The target is a DUF4406 domain-containing protein from Actinomyces: MRLYIAGPITGTDDFQAAFSNAAKDLREAGYDVRNPAAISPDAAMEKRRPRDTSWQMWMRVTTAMLATCDGVALLPGWRASRGAMVEADWAEAIGLPVMEIDDWLEERRYA

The starting binder is an antibody Fv: VH: EVQLVESGGGLIQPGGSLRLSCAASGLTLIGFKNSWVRQAPGKGLEWVSVIKFSGITFYADSVKGRFTISRDNSKNTLYLQMNSLRAEDTAVYYCARHSVRGISWGQGTLVTVSS VL: DIQMTQSPSSLSASVGDRVTITCQASQDVSYRLNWYQQKPGKAPKLLIYDMDELATGVPSRFSGSGSGTDFTFTISSLQPEDIATYYCQQLYRYPWTFGQGTRLEIK

Computed backbone of the complex, before any changes:
């Protein structure tokens, strides 16, 4: 089962550590993980359309990653992130499970 | 747009069995947590059971061993099998669907357990 | 099990009053607390989820606040249509227990 990690990046100190720690915990629990915070800026720039803002470019790249996933794992504070709220809504609209990190870990504890 | 419709309630004698259904429209029950909540006449709300997206289930102590929650993915329907019914199981039974931004409730179905 | 204790059990207030209902958990439930409104003969309606998030379509006069074990539900200016019973529920640990309810009446 492949999980996409969603959470705040803009205005959050050390956001890469929060995403990386969550990815580690989920992988140790047996999930396949896609971490949008690990996407190379250079790789994202290769896919930027001429009229994209930075936010539009990142949303295109991260949504493409999300579309390959089976569920969304939410970091604490995700409601303050416009991107995470869009990703959660998109996932639920197509029937994907959307839960916080600890809820995903609990699922494996009882699996 | 999301609608949950419970059915299968009725009058049953103590020791009897009954199966409640909750049919969903406007979205799937698959991929979400679904729960049953009951309310005895003139009383408060009581959580009964949950089925998680993975199929893992939890129950209130008052119903463990007697009630079974299940979900039929092909019919987009949640069930509550109630066995060994007792007078204290008399209640309106609601189904609920839990999303990350809220909860949808059905309108309820009445179960009366009386001799 | 985590016990949820609501206060008061009932209250009467006038239209325009500020109304406050409290809910206390026997253990820390983080922010995993919801508030529901239930009118006679109707299903419960979600008003506040995750402690302080207003549900879609719910008027802004309703609000929630709190921390861990102590939670507050507020109606800033009571309206006639707010006559109902209000419930809190923790969704942090199974069983997902409710408070006993608070019946609100208009004077």

The site combines acidic residues (D89, E92, E100, D103, E106, E107), basic R79, and nonpolar surfaces around W78, P97, M99 and Y110. Binder residues are marked HC (heavy chain) or LC (light chain) and numbered sequentially along each chain; unmarked residues belong to the target. All structures and binding changes here are computed, not measured. Each mutant is compared with the parent, the best design so far.

Does the mutant with HC F53H, I56L and R101E gain or lose predicted affinity?

Result: It loses a great deal, and no reliable pose emerges. In the parent, HC F53 lies against M1, P97, M99, W104 and E107, HC I56 against Y110, and HC R101 pairs with D89. Reversing that charge plausibly causes repulsion, though no substitution is isolated.

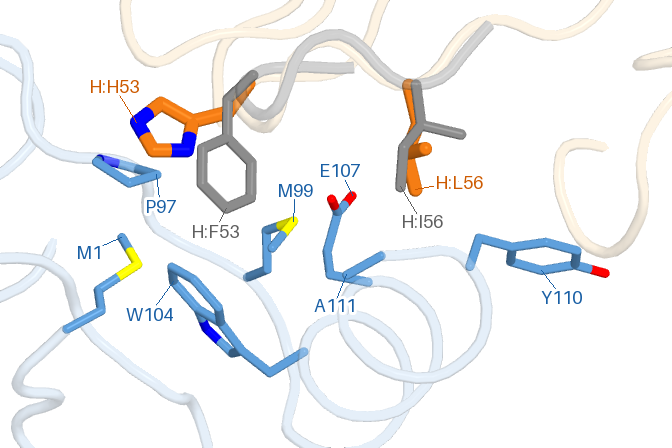
HC F53H and I56L laid onto the parent's pose near P97, M99 and Y110, with old side chains gray, new ones orange and target residues blue. Dashes in these pictures mark polar contacts in a single prediction; the text goes by what most predictions agree on, which may be fewer bonds.

Does HC V100I give better predicted affinity than the parent has?

Result: Yes, and it is kept. This CDR-H3 residue still packs against W78, E92 and V98 and now reaches L74, although its backbone hydrogen bond to R79 goes. The extra carbon probably fills the greasy pocket better.

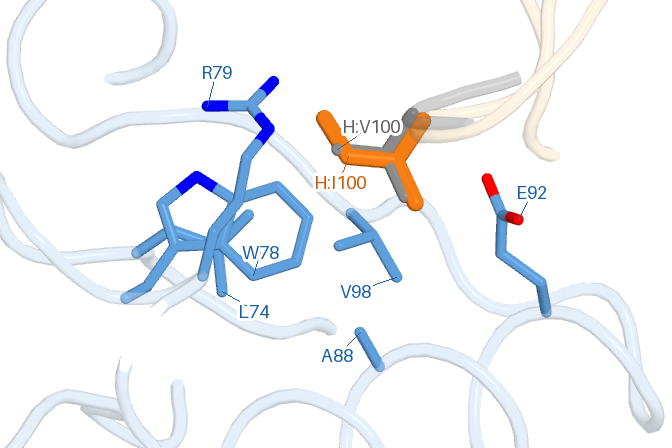
HC V100I with L74, W78, E92 and V98.

Is the HC I30T mutant expected to bind more strongly?

Result: No, about equally, so the parent stays. Either side chain only grazes G95, which suggests little depends on this position.

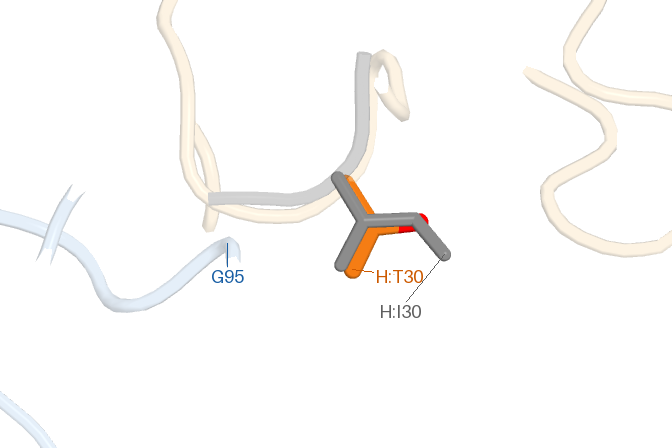
HC I30T with G95.

Would LC D50V raise or lower predicted affinity?

Result: It raises it and is carried forward. A salt bridge to R79 gives way to a glancing touch, while LC Y31 gains packing on E100. The contacts do not fully explain this; shedding negative charge may suit an acidic target.

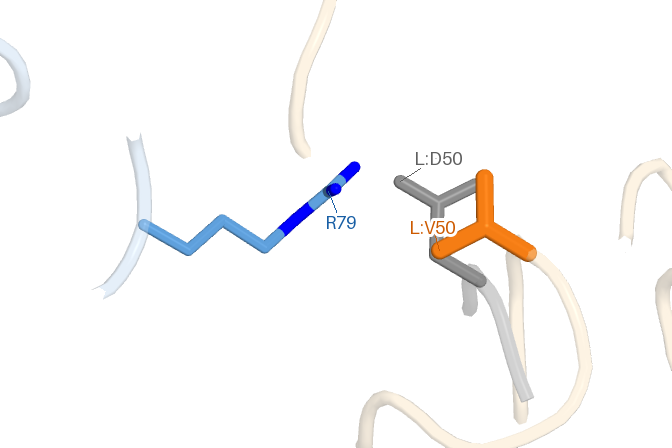
LC D50V with R79.

Do HC F53V, S54N and R101H with LC E53Q improve modelled affinity?

Result: No, it is far poorer. HC H101 loses the D89 salt bridge, and HC V53 gives up M1 and W104. HC N54 still hydrogen-bonds to E107, and LC Q53 still rests on R79. The lost bridge is a plausible cause, but these substitutions cannot be separated.

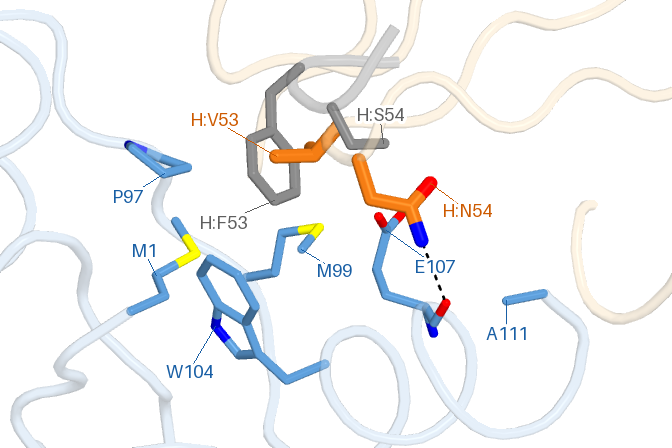
HC F53V and S54N with P97, M99, W104 and E107.

Is the mutant with HC G31Q, K52N and R101G plus LC Y49W a stronger predicted binder?

Result: No, much weaker, with no dependable pose. The parent's HC K52 bridges to E106 and E107, and HC R101 to D89, whereas HC G31 and LC Y49 merely brush the target. Removing positive charges that face acids may account for the loss.

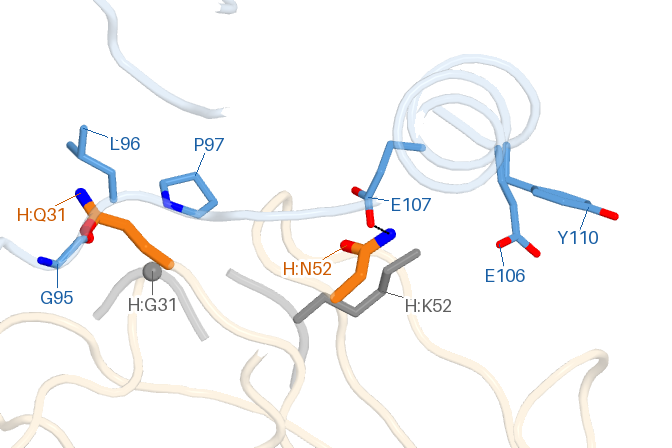
HC G31Q and K52N with G95, P97, E106 and E107.

Do HC G31A, F32Y and F58L together gain or lose computed affinity?

Result: They gain, and all are kept. HC Y32 hydrogen-bonds to E92, where phenylalanine only packed. HC L58 shifts from Y110 to A111, HC A31 stays in light contact around P97, and HC K33 gains salt bridges to E106 and E107. The credit belongs to the group.

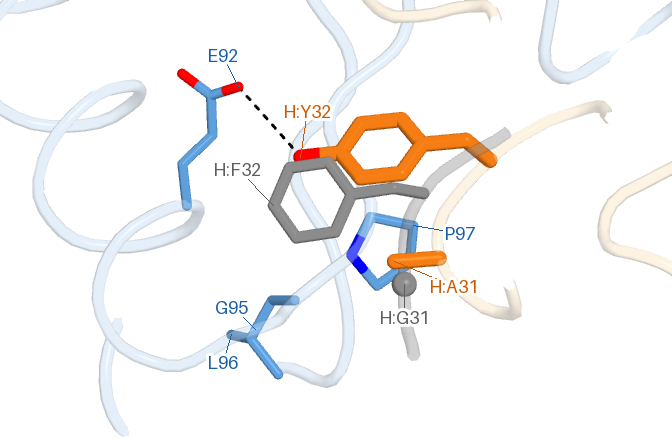
HC G31A and F32Y with E92, G95, L96 and P97.

Does HC R101Y give better predicted affinity?

Result: No, about equal, so arginine stays. Its salt bridges to D89 and E92 are exchanged for a hydrogen bond to D89 and ring packing on W78 and E92. Positive charge seems dispensable here if other contacts replace it.

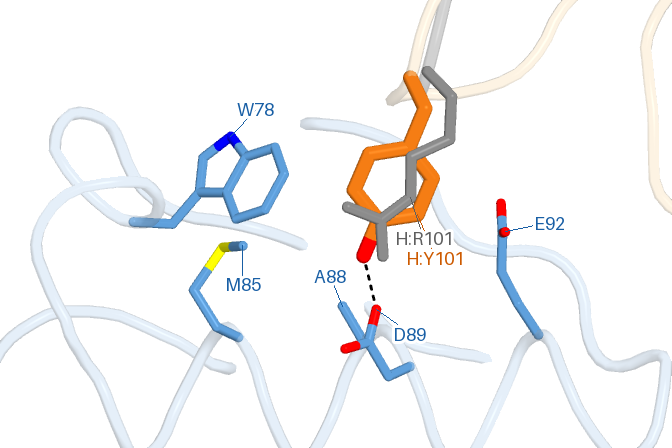
HC R101Y with W78, D89 and E92.

Is the mutant with HC Y32W and I100L plus LC R32K expected to be stronger?

Result: No, equivalent, and it is set aside. HC W32 leaves E92 for M99, D103 and E107, HC L100 still packs on L74 and W78, and LC K32 holds D103 but loses E100. Gains and losses may cancel.

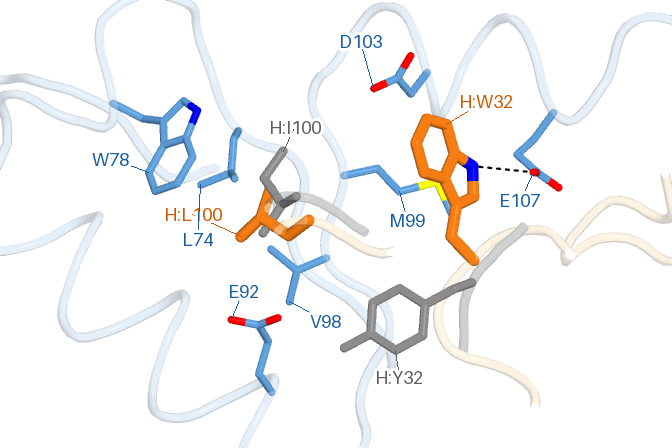
HC I100L and Y32W with L74, W78, E92, M99 and E107.

Would LC Y31H raise or lower modelled affinity?

Result: Neither, so the parent stands. Tyrosine packs against E100 and hydrogen-bonds to it, while histidine makes no lasting contact. That interaction apparently contributes little.

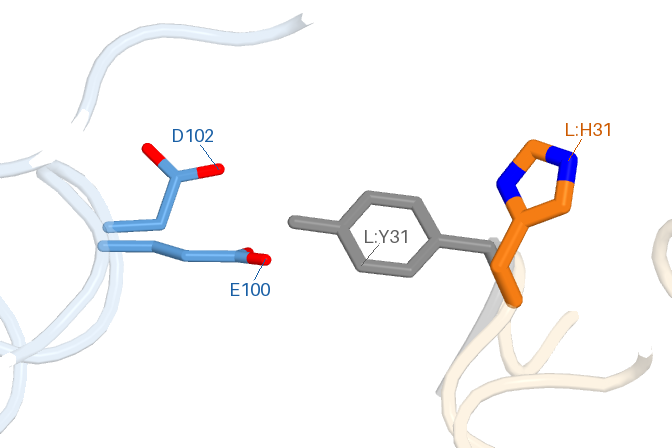
LC Y31H with E100 and D102.

Does HC F53S improve predicted affinity?

Result: No, it is poorer, and phenylalanine stays. Serine keeps the backbone hydrogen bond to E107 but loses the packing on M1, P97, M99 and W104. A small polar side chain probably leaves this hydrophobic patch uncovered.

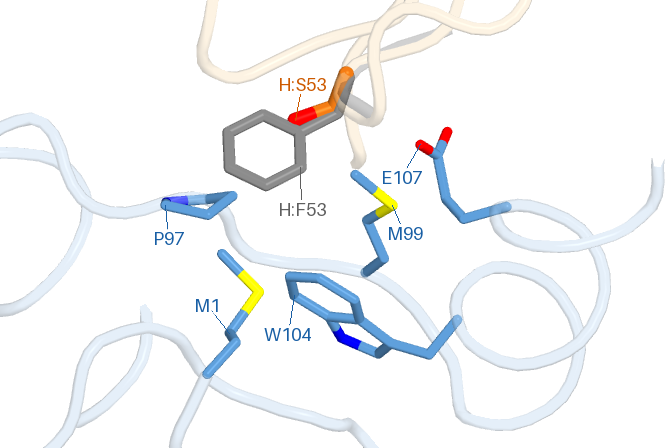
HC F53S with M1, P97, M99, W104 and E107.

Is the mutant with HC K52H, F53N and I100D a stronger computed binder?

Result: No, far weaker, and its pose is uncertain. The substitutions remove the lysine that bridges to E106, make the P97 and M99 contact polar, and put an acid where isoleucine meets L74 and W78. Any of these could be costly.

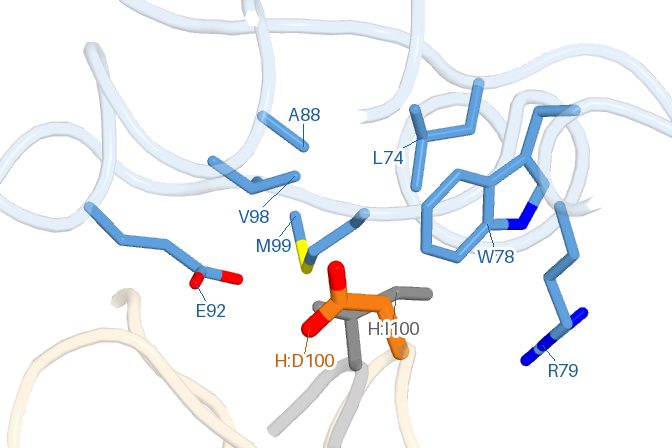
HC I100D with L74, W78, E92 and V98.

Do HC K52L and F53V with LC E53Q and R93D gain or lose predicted affinity?

Result: They gain, and this mutant becomes the parent. HC L52 gives up the E106 salt bridge but packs on E107, while HC K33 gains a bridge to D103. HC V53 still covers P97 and M99. LC Q53 rests on R79 without the former salt bridge, and LC D93 just reaches Y110.

No single cause stands out. HC F53V and LC E53Q also appeared in an earlier mutant predicted to be far weaker, so a group's outcome cannot be pinned on each member.

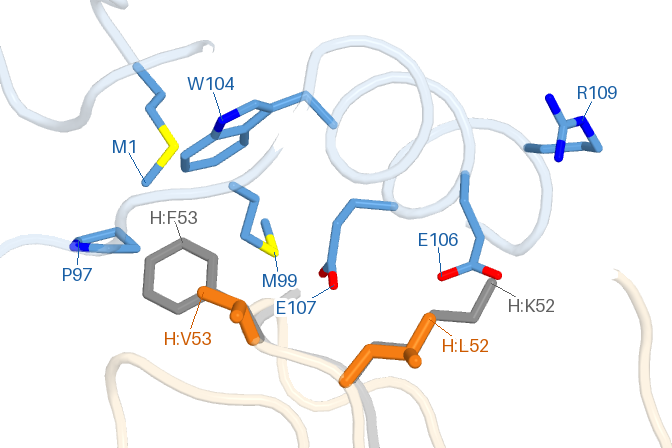
HC F53V and K52L with P97, M99, E106 and E107.

Do HC A31G, Y32E and L58P with LC Y94E give better modelled affinity?

Result: No, far poorer. LC Y94 hydrogen-bonded to E106; glutamate puts a like charge beside it, a probable penalty despite a new bridge to R109. HC G31 loses packing on P97, HC E32 makes no stable contact, and HC P58 still meets Y110. Proline might also strain the backbone.

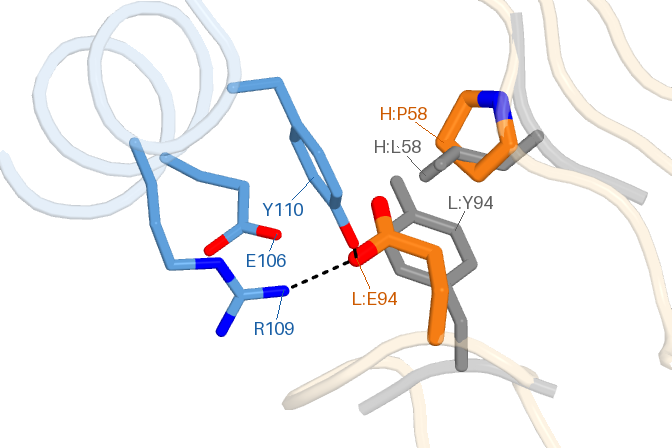
LC Y94E and HC L58P with E106, R109 and Y110.

Is the HC Y32S mutant expected to bind more strongly?

Result: No, about the same, and it is not kept. In this parent the tyrosine only skims E92, so there is apparently little to lose when serine drops that contact.

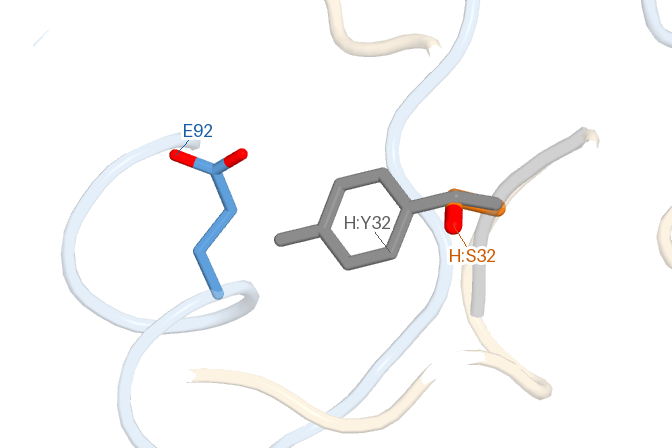
HC Y32S with E92.

Would LC Y31K raise or lower predicted affinity?

Result: Neither, and tyrosine stays. Lysine loses the E100 contacts and forms no persistent salt bridge, so merely placing a positive charge near acids seems insufficient.

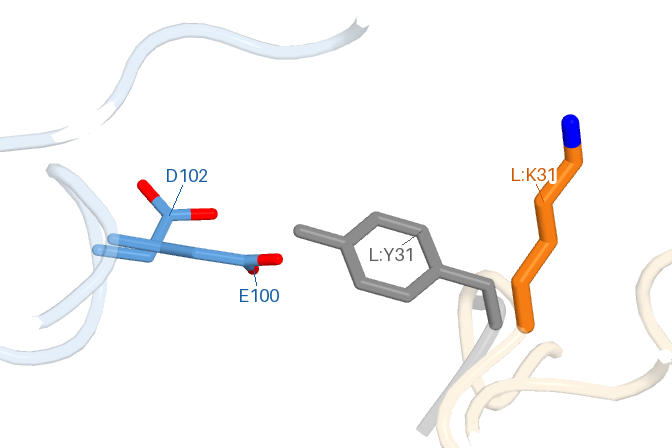
LC Y31K with E100 and D102.

The best design carries HC G31A, F32Y, K52L, F53V, F58L and V100I with LC D50V, E53Q and R93D. It has a confidently modelled interface and is predicted to bind far better than the start: VH: EVQLVESGGGLIQPGGSLRLSCAASGLTLIAYKNSWVRQAPGKGLEWVSVILVSGITLYADSVKGRFTISRDNSKNTLYLQMNSLRAEDTAVYYCARHSIRGISWGQGTLVTVSS VL: DIQMTQSPSSLSASVGDRVTITCQASQDVSYRLNWYQQKPGKAPKLLIYVMDQLATGVPSRFSGSGSGTDFTFTISSLQPEDIATYYCQQLYDYPWTFGQGTRLEIK

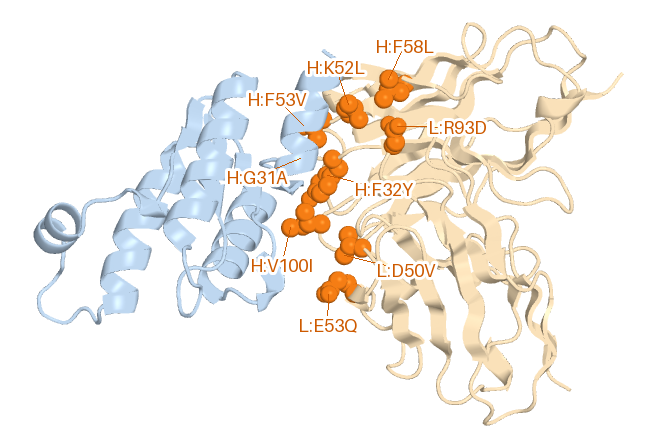
The whole final complex, target pale blue and binder pale orange, with side chains that differ from the start as orange spheres.

For this target, the predictions favor hydrophobic anchors surrounded by partners for its acids. HC 100 wants an aliphatic side chain against L74, W78 and V98, with isoleucine ahead of valine. HC 53 wants nonpolar cover for P97 and M99, from phenylalanine or, in the final combination, valine. HC 101 should engage D89, through arginine or tyrosine.

Around these, the best design places HC K33 and LC R32 against the acids from E100 to E106, HC S54 on E107, and HC I56, HC L58 and LC Y94 on Y110. HC 30, HC 32 and LC 31 look more tolerant, and valine is preferred to aspartate at LC 50.

The predictions argue against serine at HC 53 and, less certainly because they came in groups, against acids at HC 100, HC 101 or LC 94. Salt bridges need not all be preserved: those from LC D50, LC E53 and HC K52 disappeared in mutants whose predicted binding improved.